Scientist: Our target is a DUF3558 domain-containing protein from Actinomycetes. What is the site like?

Colleague: It spans several strands bearing small and nonpolar side chains, with charged residues nearby and loops rich in aspartate. Every structure and binding effect here is computed rather than measured, and may be mistaken.

Scientist: The target sequence is: MNRKRIAIAGLALFASACSSSATGGAAKPVTTAETTTSTTSSSASGVDLASLKPCELVTGTEASGLGFSSPAPRRAAGADTCEWDSSDGGLTVALNAKISAESLDFGSYTKTPAEFGKYSGFTARPKQDNGACQVVISVSDSSSVQVVANADVANRNSAKACELAEKSADFVAAKLP

The starting design, a helical minibinder of 72 residues, is: QSKEELRRIRLRKSIRSAKYEFMLLSGEEEEAYYAALDFLEELLDEGASEEEIRAAIESFKAQGIDVEKYLQ

What does M23V+Y34H do?

Colleague: It is predicted to bind far worse. Binder Met23, in helix 1, lies against target Tyr109, Ala132, Cys133 and Val148, while Tyr34, in helix 2, touches target Asn130 and hydrogen-bonds to Asn150. Shorter side chains may not reach these partners, but no reliable pose emerges, and neither substitution can be blamed alone.

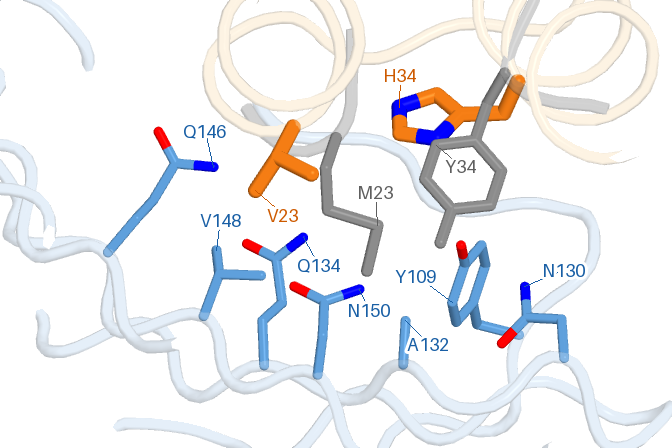
M23V+Y34H is overlaid on the earlier pose, with old side chains gray, new ones orange, and target residues including Tyr109, Val148 and Asn150 blue. These views use one predicted model apiece and draw its polar contacts as dashes; the text goes by what most predictions agree on, which may be fewer bonds.

Scientist: And L25G+D38E, again from the start?

Colleague: That is computed to be highly unfavorable, leaving the binder's placement uncertain. Originally, Leu25 rests on target Ala77 and Asp38 forms a salt bridge with target Arg156. Glycine removes the packing side chain and may loosen the helix, while glutamate keeps the charge but changes its reach. Either could matter.

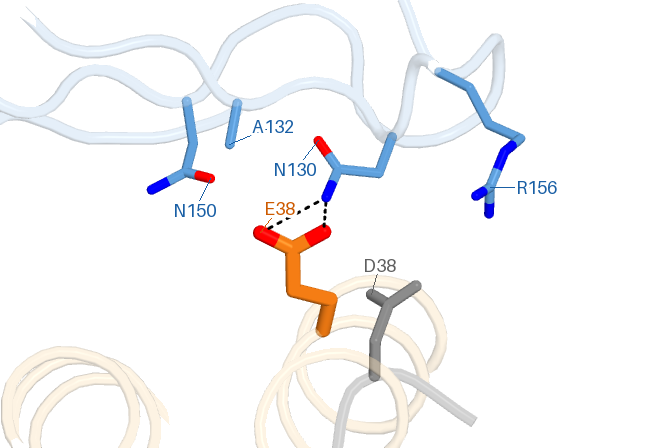
D38E is shown with target Asn130, Ala132, Asn150 and Arg156.

Scientist: What about L25K alone?

Colleague: It is predicted to impair binding severely. There is no dependable pose to inspect, but leucine's contact with target Ala77 is nonpolar, and a charged lysine probably suits that spot poorly.

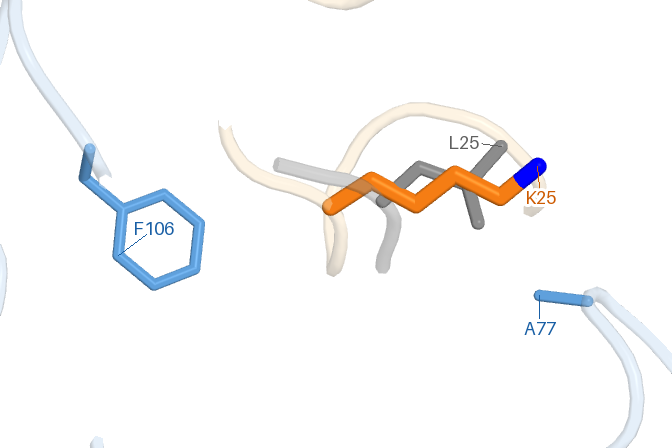
L25K is laid onto the earlier pose beside target Ala77 and Phe106.

Scientist: How does L24P+S26D fare?

Colleague: This design is expected to be a much weaker binder, with no clear docking position. Binder Leu24 sits against target Ala77, Thr92, Ala94 and Gln146, and Ser26 hydrogen-bonds to the backbone of target Asp105. Proline could distort helix 1, and the new aspartate could repel Asp105, though the effects are not separated.

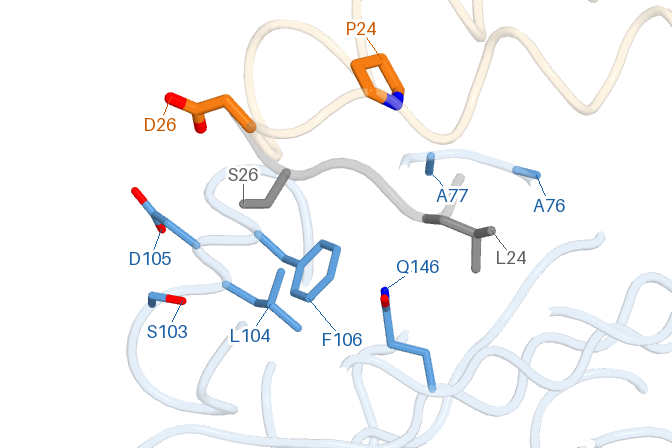
L24P+S26D is placed on the earlier pose near target Ala77, Asp105 and Gln146.

Scientist: What happens with K19R+Y20A?

Colleague: It is predicted to bind far better and becomes the working design. Lys19 had a salt bridge with target Asp152, and Tyr20 leaned on target Asn150. Now the binder shifts, putting Ala20 against target Thr92 and Arg19 near the like charge of target Arg156. Binder Arg16 gains contacts with target Gly89 and the Ser86 backbone, and Leu24 reaches target Val148. Removing the bulky ring may let the helix settle more closely, but the credit belongs to the pair.

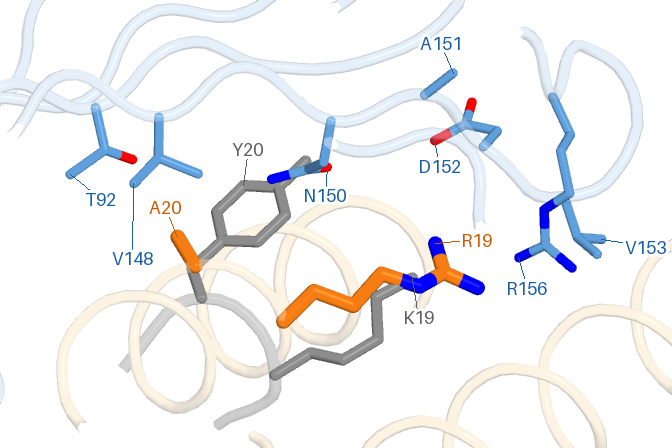
K19R+Y20A is shown with target Thr92, Asn150, Asp152 and Arg156.

Scientist: What does M23V do on that background?

Colleague: Predicted binding is about unchanged, so Met23 stays. Valine loses target Tyr109 and Cys133 but still meets Ala132, Gln134 and Val148, and the backbone hydrogen bond to Gln134 survives. A smaller hydrophobic residue seems sufficient. That casts suspicion on Y34H in the earlier pair, although the background differed.

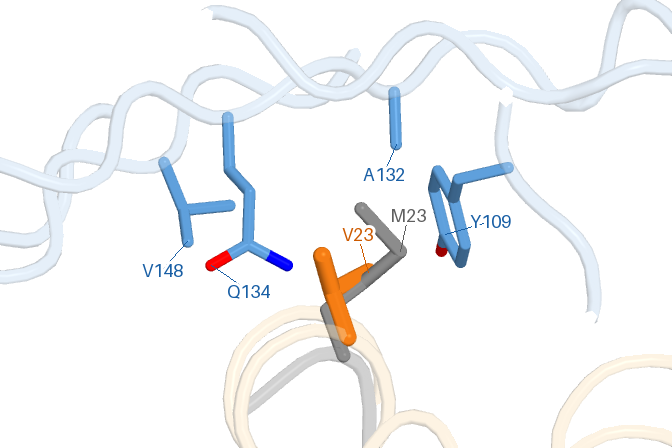
M23V appears with the old binder laid onto the new pose, beside target Tyr109, Ala132, Gln134 and Val148.

Scientist: And R12N+R19S?

Colleague: It is far inferior by the score. Arg12 only grazed target Asp152, and Arg19 sat near target Arg156, so the old contacts hardly explain it, and the new pose is unreliable. Losing positive charge beside an acidic surface is one possible cause.

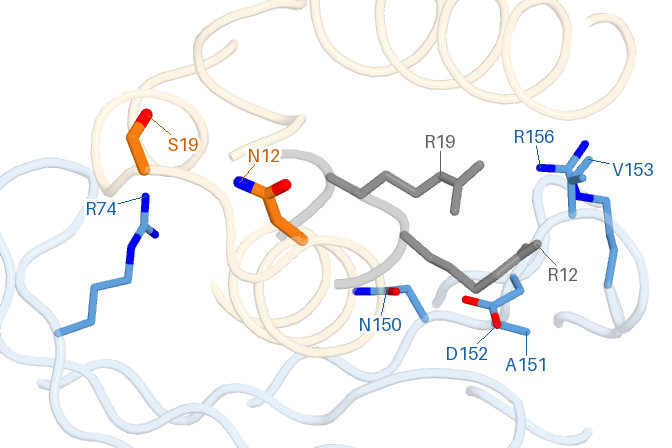
R12N+R19S is overlaid on the earlier pose near target Asn150, Asp152 and Arg156.

Scientist: What is the effect of S17E?

Colleague: It is computed to be roughly neutral and is not kept. Serine hydrogen-bonds to target Glu83, whereas glutamate lies against target Arg74 with Glu83's negative charge close by. Attraction and repulsion may offset each other.

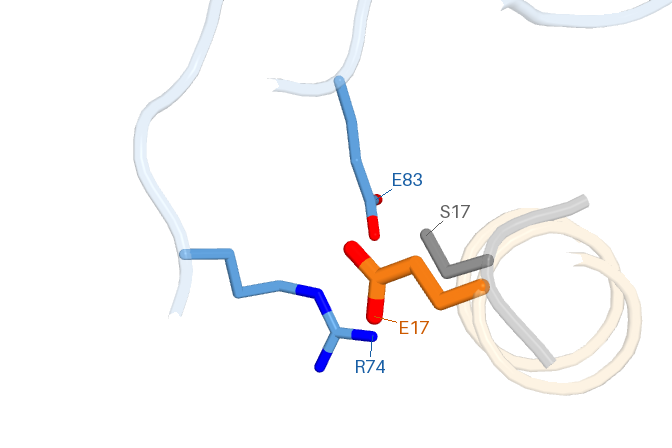
S17E is shown with target Arg74 and Glu83.

Scientist: How about F22M?

Colleague: This substitution is predicted to improve binding and joins the working design. Neither side chain holds a lasting contact with the target. The pose moves, and binder Met23 and Tyr34 lose their packing against target Gln134 and Asn130, respectively. The contacts do not explain the gain.

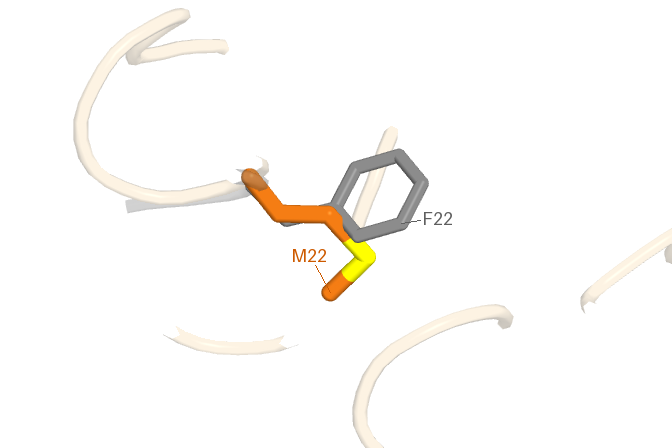
F22M appears with the old binder laid onto the new pose and no target residue close enough to draw.

Scientist: What comes of E28H+L43E?

Colleague: The design is about level by the score, and neither substitution is retained. Glu28 only brushed target Gly107 and Ser108, histidine finds no steady partner, and binder position 43 has none before or after. These positions look peripheral, although some helix 1 contacts slip away.

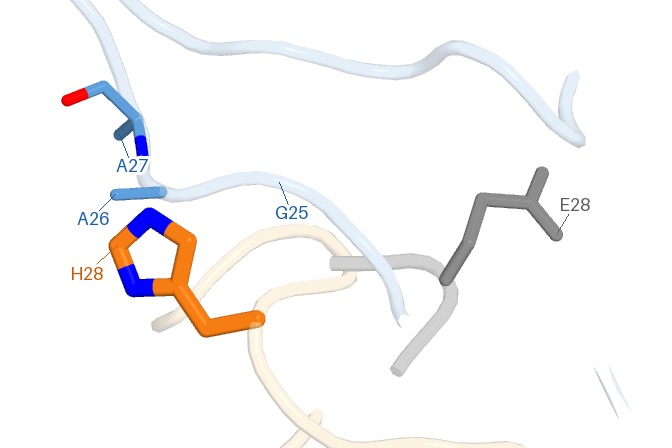
E28H appears with the old binder laid onto the new pose, near target Gly25, Ala26 and Ala27.

Scientist: And R16V+F60Y?

Colleague: Binding is predicted to be much worse, and no trustworthy complex results. Arg16 forms salt bridges with target Asp85 and Asp152 and hydrogen-bonds to the backbones of Ser86 and Gly89. A valine side chain can do none of this. Binder Phe60, in helix 3, has no stable target contact, so losing arginine is the likelier cause, though it is not isolated.

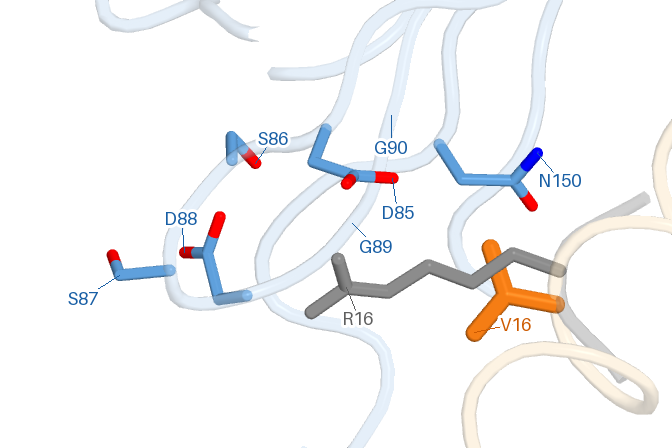
R16V is shown with target Asp85, Ser86, Gly89 and Asn150.

Scientist: What does E41Q do?

Colleague: It is computed to be unfavorable. Glu41 lies against target Asp152 and Val153 and hydrogen-bonds to the Val153 backbone. Glutamine keeps those contacts and replaces the like-charge encounter with a hydrogen bond to Asp152. The pose shifts, but the local chemistry looks helpful and leaves the loss unexplained.

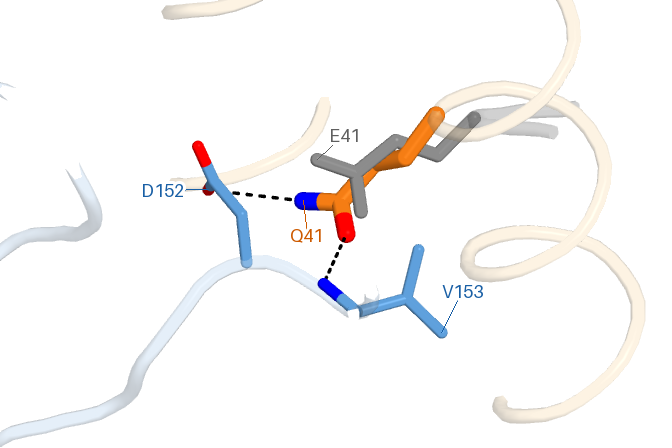
E41Q is shown beside target Asp152 and Val153.

Scientist: How does S26W+E41Y compare?

Colleague: It is expected to bind about as well, so the working design stands. Ser26 only skimmed the target loop around Asp105, whereas tryptophan rests on target Phe106 and Tyr109. Tyr41 hydrogen-bonds to target Asp152 but gives up the Val153 backbone bond. As the pose shifts, binder Arg19 gains contacts while Arg16 and Ala20 lose some, so the changes may cancel.

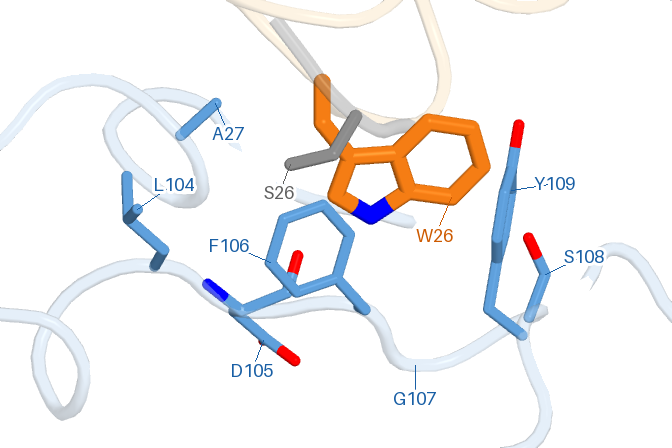
S26W is shown with target Leu104, Asp105, Phe106 and Tyr109.

Scientist: And S17K+E41L?

Colleague: Little change in binding is predicted, and the pair is set aside. Lys17 trades serine's hydrogen bond to target Glu83 for contact with target Arg74. Leu41 still touches target Asp152 and Val153, without the hydrogen bond. In the shifted pose, binder Arg19 gains a salt bridge to Asp152, which may compensate.

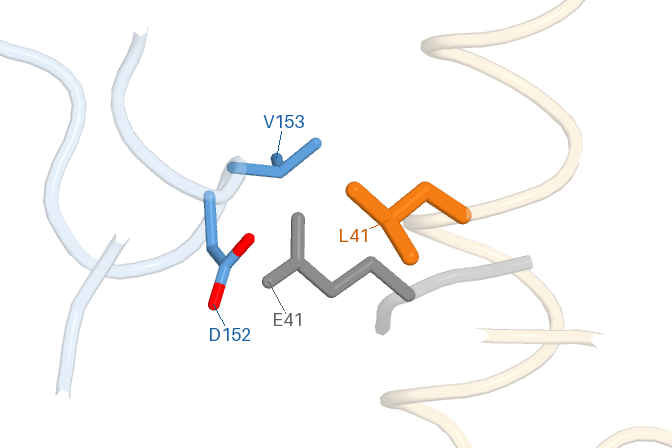
E41L is shown next to target Asp152 and Val153.

Scientist: What about L24H?

Colleague: It is predicted to impair binding greatly, with no convincing pose. Leucine nestles among target Ala77, Ala94 and Gln146. Histidine's flat, polar ring probably fits this largely nonpolar patch poorly, which is consistent with the earlier design carrying proline here.

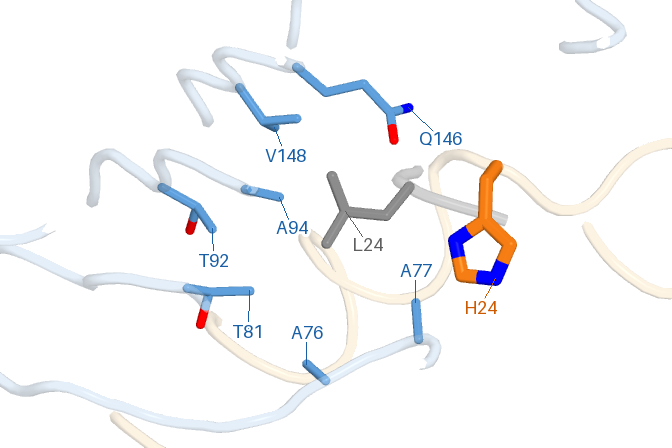
L24H is laid onto the earlier pose among target Ala77, Thr92, Ala94 and Gln146.

Scientist: What does S26G+E41Q give?

Colleague: It is expected to be a stronger binder and becomes the working design. Ser26 lightly touched target Leu104, Asp105 and Phe106, and glycine grazes only Asp105. Gln41 again hydrogen-bonds to target Asp152 in place of the like-charge contact. The binder shifts, with Arg19 gaining a hydrogen bond to the backbone of target Ala151 and Glu31 bonding to target Ser108. Since E41Q alone was computed to be unfavorable, adding glycine makes the difference, perhaps by freeing the binder's loop. Whether it would help without Gln41 is unknown.

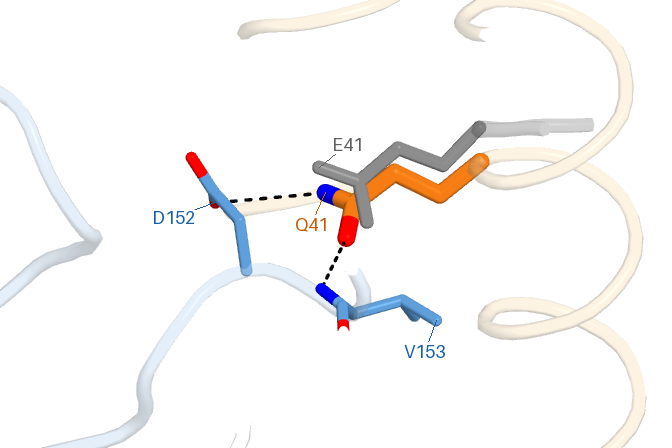
E41Q is shown with target Asp152 and Val153.

Scientist: Which design is best overall?

Colleague: The one carrying K19R+Y20A+F22M+S26G+E41Q, which is predicted to bind far better than the start and has a confidently modelled interface. Its sequence is: QSKEELRRIRLRKSIRSARAEMMLLGGEEEEAYYAALDFLQELLDEGASEEEIRAAIESFKAQGIDVEKYLQ

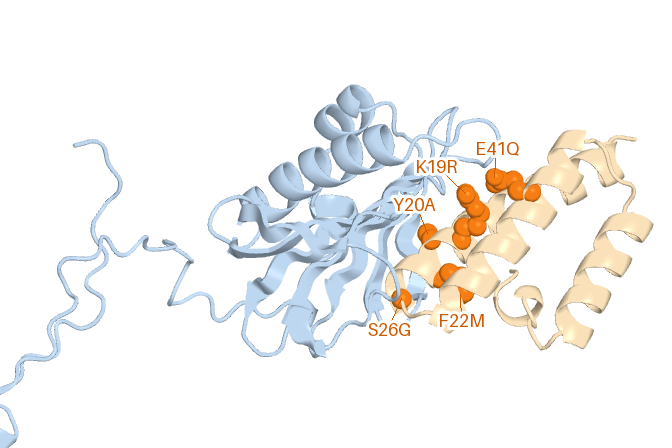
The whole final complex shows the target in pale blue and the binder in pale orange, with side chains that differ from the start as orange spheres.

Scientist: So what does this target want from a binder?

Colleague: The predictions favor a hydrophobic stretch on helix 1, with leucines at binder positions 24 and 25 against target Ala77, and methionine or valine at 23 against target Ala132 and Val148. They also favor positive charge toward target Asp85 and Asp152, notably from Arg16, supported by Arg12 and Lys13. Around these, binder Glu21 and Asp38 pair with target Arg74 and Arg156, and Tyr34 meets target Asn130, although no single substitution tests those contacts.

Arg19 with a small Ala20 is favored as a pair, as is Gly26 with Gln41, and methionine is preferred to phenylalanine at 22 for unclear reasons. Binder positions 17, 28 and 43 appear tolerant. The predictions argue against polar or helix-breaking residues at 24 and 25, against stripping arginines from the binding face of helix 1, and against introducing Gln41 on its own.